Client: The target is an ExsA-like N-terminal regulatory domain-containing protein from the Telluria group.

Target sequence: MTLKATQAELYAMEGVAPILAGEHSCILRKTLKHNLDNKAIHIGTPLIMYVAQGQQFISDSAGLHYVVDEGQMVFLSPGAYNVSHRVTAHASFDAMLLFIDRQLVEKCLSDAATDNPPPSDDGKRILYAGEQIRRYMDAQEYVYRNACCNDALLELKLLELLHLIALQDPAQQLLRAMLSGASDAA

Starting minibinder: QSTFRELVEIFKLAEEYRELAKRIEEDGDDADDDDIEELARLLKKLKKAMKKHPDFIYIFFSV

Co-folded model of the target and the binder:
Amino acid sequence: MTLKATQAELYAMEGVAPILAGEHSCILRKTLKHNLDNKAIHIGTPLIMYVAQGQQFISDSAGLHYVVDEGQMVFLSPGAYNVSHRVTAHASFDAMLLFIDRQLVEKCLSDAATDNPPPSDDGKRILYAGEQIRRYMDAQEYVYRNACCNDALLELKLLELLHLIALQDPAQQLLRAMLSGASDAA
Amino acid sequence: QSTFRELVEIFKLAEEYRELAKRIEEDGDDADDDDIEELARLLKKLKKAMKKHPDFIYIFFSV
């Protein structure tokens, strides 16, 4: 590991605060007071990113672009991405990142399966968070600031979120999209 | 294979390093020699942790 690589890694970790971490999943908060441009990242685990403040821009390896506005969530499968974000004047960029074990997502999909699912929209990656999801996100830091880390509790909390998402996406397009291990590369 | 608990410890070390580095920069010529030694210790510890978890880069921050 070179000094320049270590400094780049330190810069990339700026503003990241762990909320809960387990063996196969974690919840992180990212807060920055400046814009970010064209940062290459690799995600090895299904990821939900919720933008509480500011705006997130994402390009995937297939050349698709996503704009994630304040109050929205994006659902990313494992893969390579280019990310940028914007703050507003006198505000920060503030996001919650939930890295979720593939097996938990699969469990939620199995529990919510229907006989005749509607056709999926392969391009759907963004959800506007309803009130229940917003309250879920707001409570995370308060609830776990003083709690012991517990894999079983983290699993239950993540399953709760996944089922709240399924209520807002009855076609289950978003949860299936984040499990795509072989995203089309263009 | 690293767990997320292990990888999150790298974030905690990085934040500790960054906070101390900021204090040293703000102190300028008045920086405490003990803080400078601690910064070097934290950097060594951080490098060791990243070397122990080589998949860290691929999970969070590399293409």

Consultant: All the structures and binding effects we discuss are computed, not measured.

Client: What does the first trial, R18N in the binder, do?

Consultant: It is predicted to diminish binding. R18, on the binder's first helix, hydrogen-bonds to the backbone of target L10 and rests against target E14. The variant cannot be placed reliably, so I can only infer that asparagine lacks the reach. The starting design remains the template, meaning the best design so far, on which each trial builds.

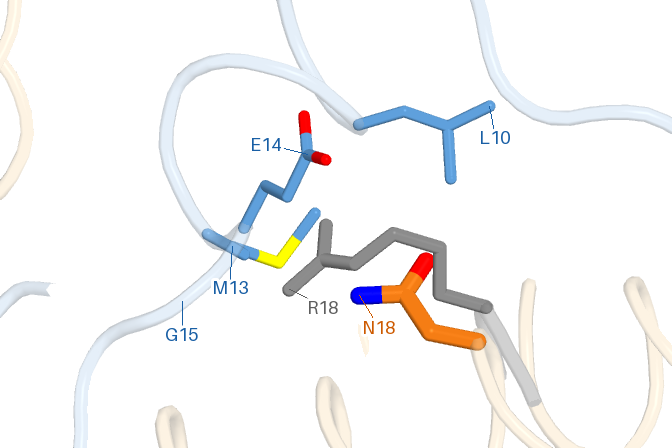
R18N beside target L10 and E14, with the old side chain gray, the new one orange and target residues blue. Each close-up shows one of several predicted models, with close polar atoms joined by dashes; the text counts only contacts that most of the models share.

Client: And P54W, on the second helix?

Consultant: The modelled interaction gets stronger, and this becomes the template. Proline has no consistent partner, whereas tryptophan lies against target E9. The binder also shifts, losing the backbone hydrogen bond from its F4 to target G22 and the contact from its F56 to target M13, so the new ring contact may be only part of the explanation.

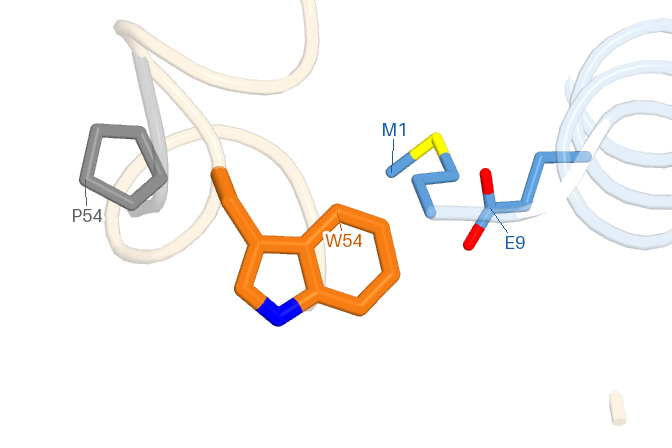
P54W near target M1 and E9, with the old binder superimposed on the new pose.

Client: How does R5D+V8W+K47F fare?

Consultant: It is far inferior by the score and is dropped. In the template, R5 forms a salt bridge with target D151, V8 meets target P18, C148 and C149, and K47 touches target T6. Charge repulsion from aspartate or crowding from tryptophan is plausible, but no dependable arrangement emerges, and the three changes cannot be separated.

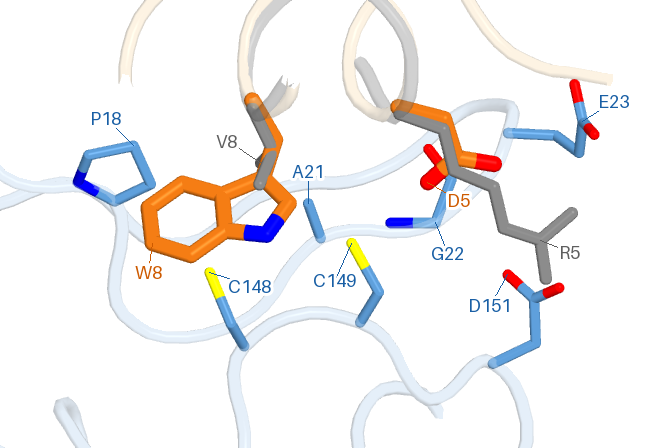
V8W and R5D overlaid on the earlier pose, near target P18, C149 and D151.

Client: What about R5V alone?

Consultant: Predicted binding is essentially unchanged, so R5 stays. Valine gives up the salt bridge to target D151 and the backbone hydrogen bond to target G22, while sitting against target G22 and C149. The salt bridge therefore seems dispensable.

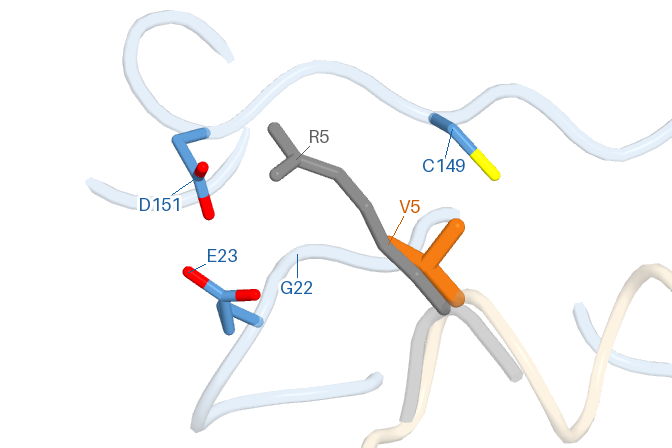
R5V among target G22, E23, C149 and D151.

Client: What comes of Y17F+F61W?

Consultant: It is about level by the score, and neither change is kept. Without its hydroxyl, binder residue 17 cannot hydrogen-bond to target Q7, though it still touches target Q7 and L10. Binder residue 61 trades target E9 and M13 for a backbone hydrogen bond to target K30. With other contacts also coming and going, gains and losses may cancel.

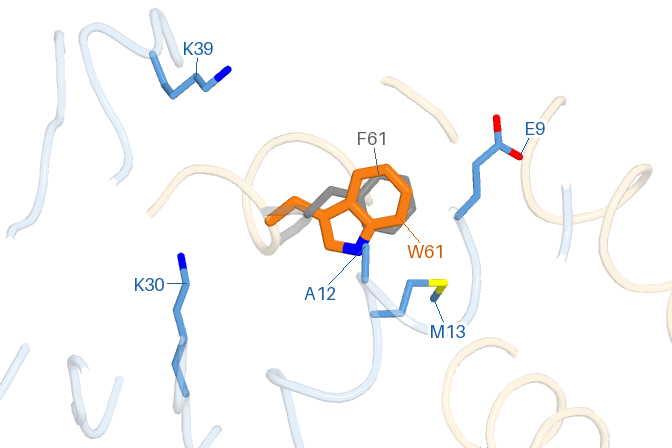
F61W with target E9, M13 and K30.

Client: And Y17V+W54F+F60W?

Consultant: That is expected to reduce affinity sharply, so the template stands. It alters three contact points: Y17 at target Q7 and L10, W54 at target E9, and F60 at target L28 and F99. Tryptophan may be too bulky for that last patch, but the variant's placement is too uncertain to tell.

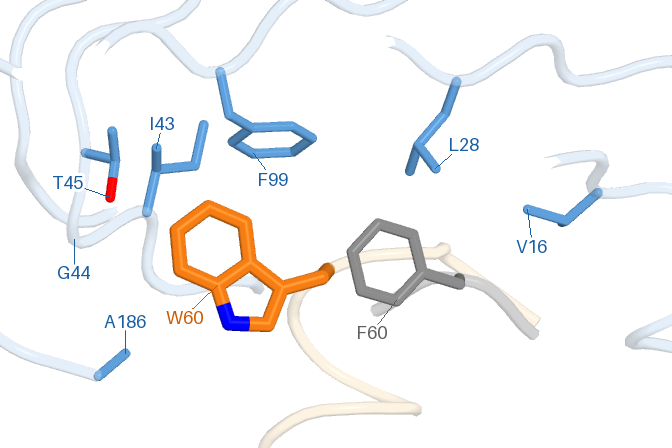
F60W overlaid on the earlier pose, near target L28, I43 and F99.

Client: What happens with F4R+K12H+F61Y?

Consultant: The modelled interaction gets much weaker, and the set is discarded. Binder F4 nestles against target H24, S25, C26 and F99, while K12 touches target C148 and F61 meets target E9 and M13. Putting a charge in F4's niche could be costly, although no trustworthy structure shows which change is responsible.

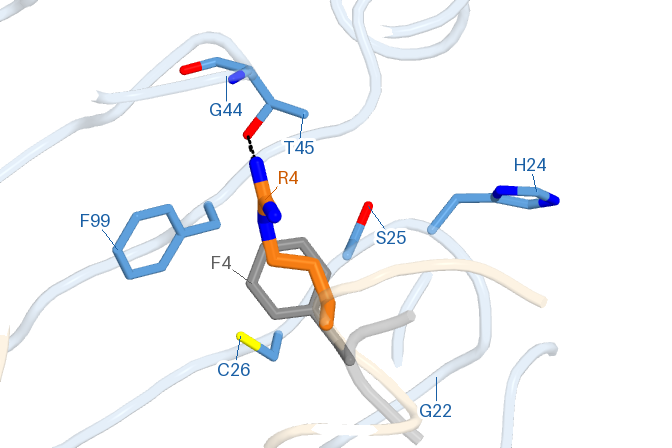
F4R beside target H24, S25, C26 and F99.

Client: How about M50W+Y58H?

Consultant: Expected affinity hardly moves, and the template is retained. Tryptophan meets target E9 and M13 just as methionine does, so its bulk finds no new partners. Binder Y58 only grazes target A40, I41 and H42, and histidine makes no lasting contact there.

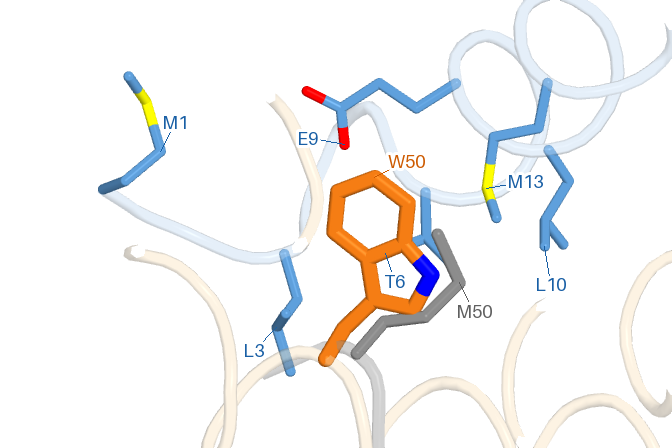
M50W alongside target E9, L10 and M13.

Client: What does Y17W+V63L give?

Consultant: It is predicted to boost binding, and both changes enter the template. W17 exchanges the hydrogen bond to target Q7 for a position against target L10 and Y11. At the binder's tip, V63 scarcely reaches the target, but L63 settles among target I41, M49, V83 and L97, nonpolar strand residues well suited to leucine. The backbones of binder residues 60, 61 and 63 also gain hydrogen bonds to target K30. Either change, or both, could supply the benefit.

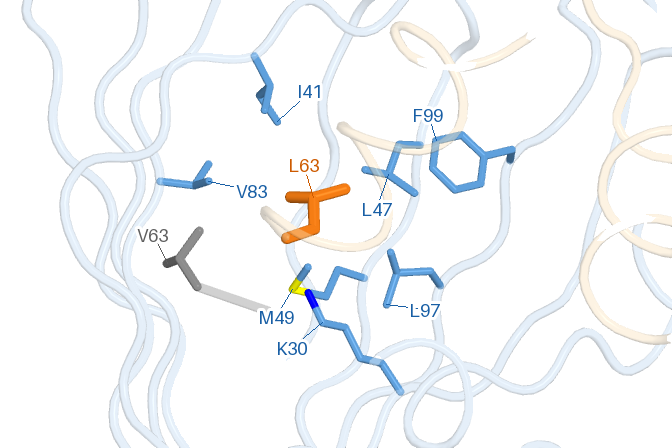
V63L near target K30, I41, M49 and L97, with the old binder superimposed on the new pose.

Client: Where does I10A+F11L land?

Consultant: It is inferior by the score and is set aside. Binder residue 10 only brushes target M13 in either form. F11, however, spans target M13, V16 and P18, and leucine keeps just M13. Reduced coverage of this hydrophobic patch is a likely cause, though F11L is not tested alone.

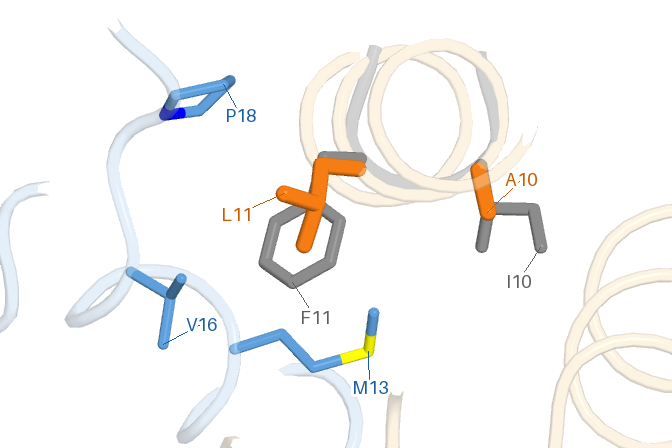
F11L and I10A with target M13, V16 and P18.

Client: And F61A?

Consultant: The modelled interaction holds steady, so the template keeps F61. Alanine loses the ring's contacts with target E9, A12 and M13 but preserves the backbone hydrogen bond to target K30. Binder I57 now reaches target M13, and binder R5 pairs with target E23, which may compensate.

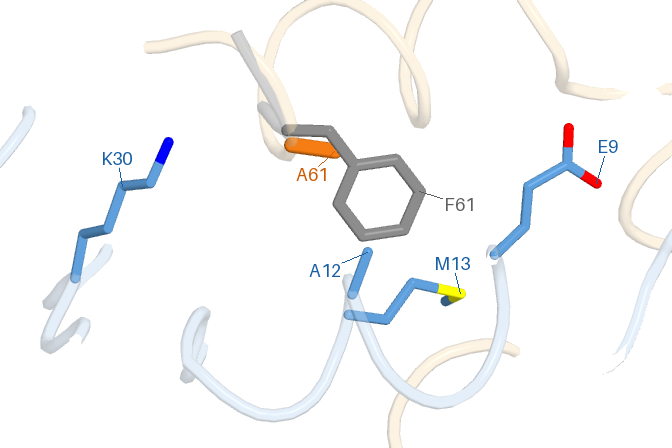
F61A near target E9, A12, M13 and K30.

Client: What is the effect of F60M?

Consultant: There is no clear difference in predicted binding, and F60 stays. Methionine retains target L28 and the backbone hydrogen bond to target K30, while letting go of target F99. A flexible hydrophobic chain apparently can stand in for the ring.

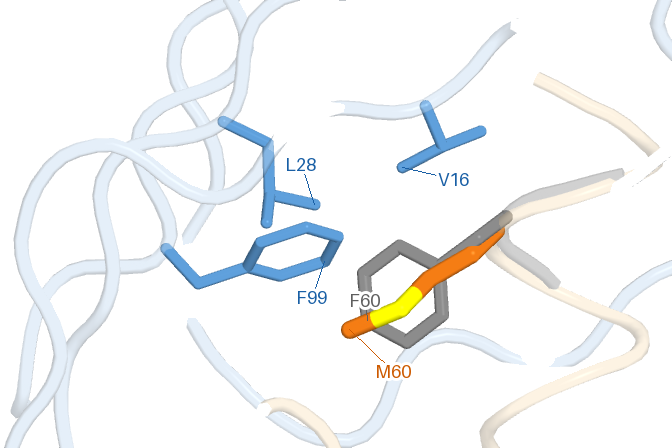
F60M beside target V16, L28 and F99.

Client: How does K22R+M50L+I57L turn out?

Consultant: It is superior by the score and becomes the template. L50 keeps methionine's contact with target M13 and adds target A5, while binder residues 22 and 57 have no stable partner before or after. Elsewhere, binder R5 gains a salt bridge to target E23 and binder L7 reaches target P18, but binder W54 leaves target E9. These scattered shifts do not clearly explain the gain.

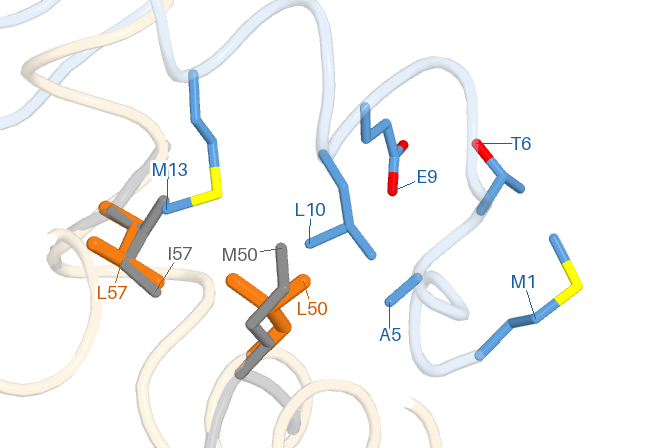
M50L and I57L with target A5, E9 and M13.

Client: What about V8A+A21D+I59S?

Consultant: This set is expected to enhance affinity and is carried forward. D21 hydrogen-bonds to target Y11, which alanine merely skims, and a carboxylate is a natural partner for a tyrosine hydroxyl. A8 keeps target P18 but releases target C149. Binder residue 59 leaves target F99 and lightly touches target I41 and H42. Meanwhile, binder F4 adds target T45 and binder L63 adds target I43. Smaller side chains may let the binder settle better, but the credit belongs to the set.

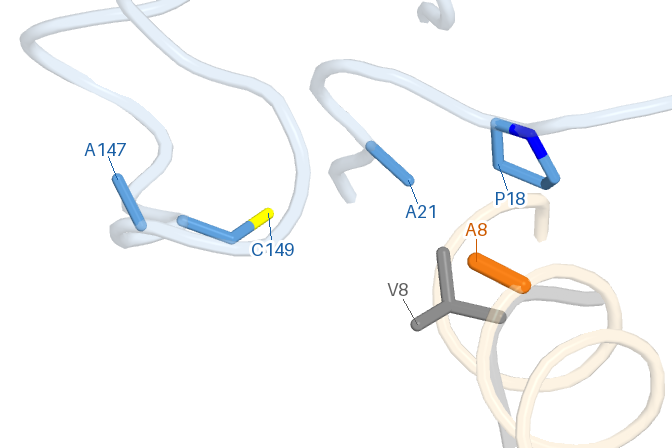
V8A near target P18, A21 and C149.

Client: And K12Q?

Consultant: It roughly ties with the template by the score and is not adopted. Lysine makes only glancing contact with target N146, and glutamine has no regular partner, as one might expect at the edge of an interface.

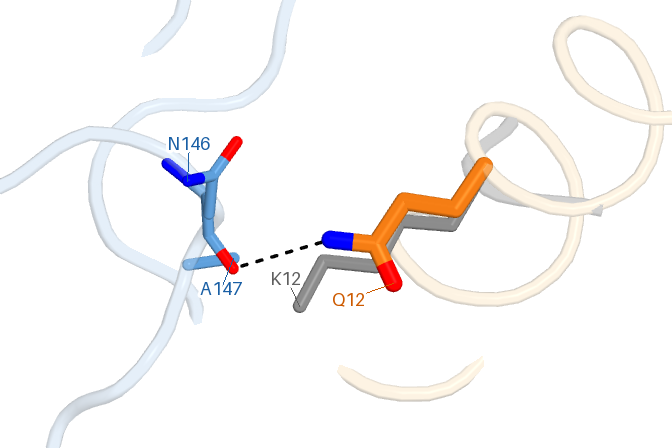
K12Q beside target N146 and A147.

Client: What does R22P+L50I+L63F do?

Consultant: It is predicted to diminish binding greatly, so it is rejected. Proline removes R22's salt bridge to target E14, present in the current template, and may distort the first helix. Isoleucine at binder position 50 loosens the contact with target L10. F63 occupies much the same pocket as leucine, swapping target F99 for V83. I suspect the proline, but the trial does not isolate it.

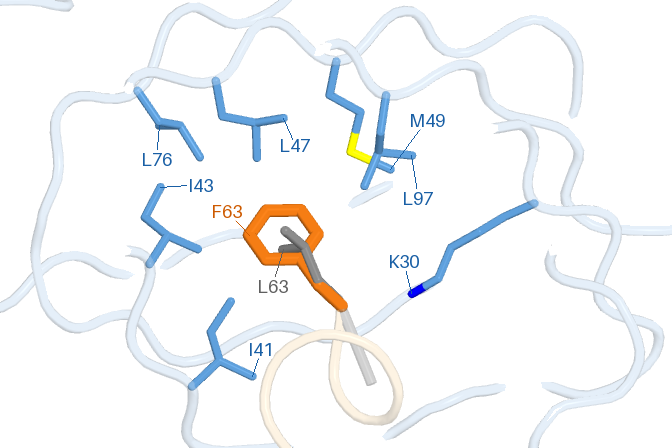
L63F among target I41, I43, L47, M49 and L97.

Client: How does F4M+F61A compare?

Consultant: The modelled interaction gets stronger, and both changes are kept. M4 preserves phenylalanine's contacts with target H24, S25, C26, T45 and F99, and adds both packing and a backbone hydrogen bond with target E23. A61 still touches target M13 and restores a backbone hydrogen bond to target K30. F61A alone is neutral in the earlier trial, which hints at a role for methionine, but that template is different.

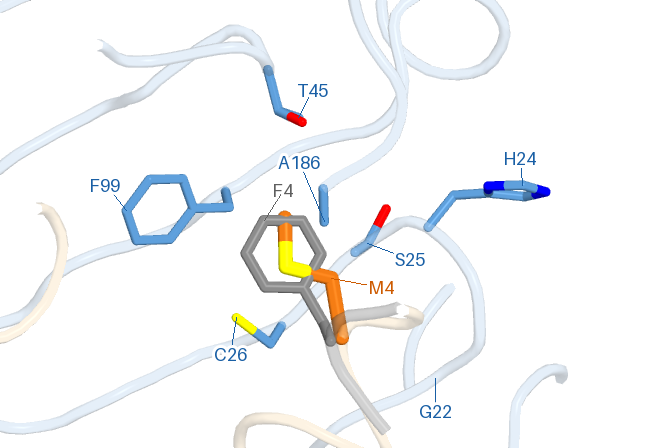
F4M with target H24, C26, T45 and F99.

Client: Which design is best overall?

Consultant: The one from that trial, which is far superior to the start by the score and has a confidently predicted interface. It carries F4M+V8A+Y17W+A21D+K22R+M50L+P54W+I57L+I59S+F61A+V63L.

Final sequence: QSTMRELAEIFKLAEEWRELDRRIEEDGDDADDDDIEELARLLKKLKKALKKHWDFLYSFASL

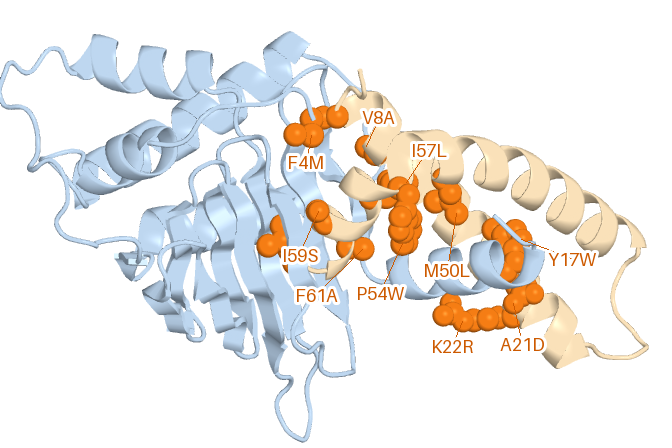
The whole final complex, with the target pale blue, the binder pale orange and side chains that differ from the start as orange spheres.

Client: What does this target want from a binder?

Consultant: The predictions favor broad hydrophobic coverage supported by a few polar contacts. On the binder's first helix, that means methionine or phenylalanine at 4 against target C26 and F99, a small residue at 8 by target P18, and phenylalanine at 11 across target M13, V16 and P18. An aromatic at 17 covers target L10, and arginine at 18 reaches that residue's backbone. Binder D21 and R22 pair with target Y11 and E14, though both arrive in grouped changes.

From the second helix to the tip, they favor leucine at 50 and tryptophan at 54 near target E9 and M13, phenylalanine or methionine at 60 on target L28, and leucine at 63 in the pocket around target I41, M49 and L97. Position 61 can be small, since its backbone makes the bond to target K30.

They argue against replacing binder R18 with asparagine. Less certainly, because the evidence comes from combined changes, they also disfavor shrinking F11, a charge at 4, an acid at 5, tryptophan at 8 or 60, and proline within the first helix.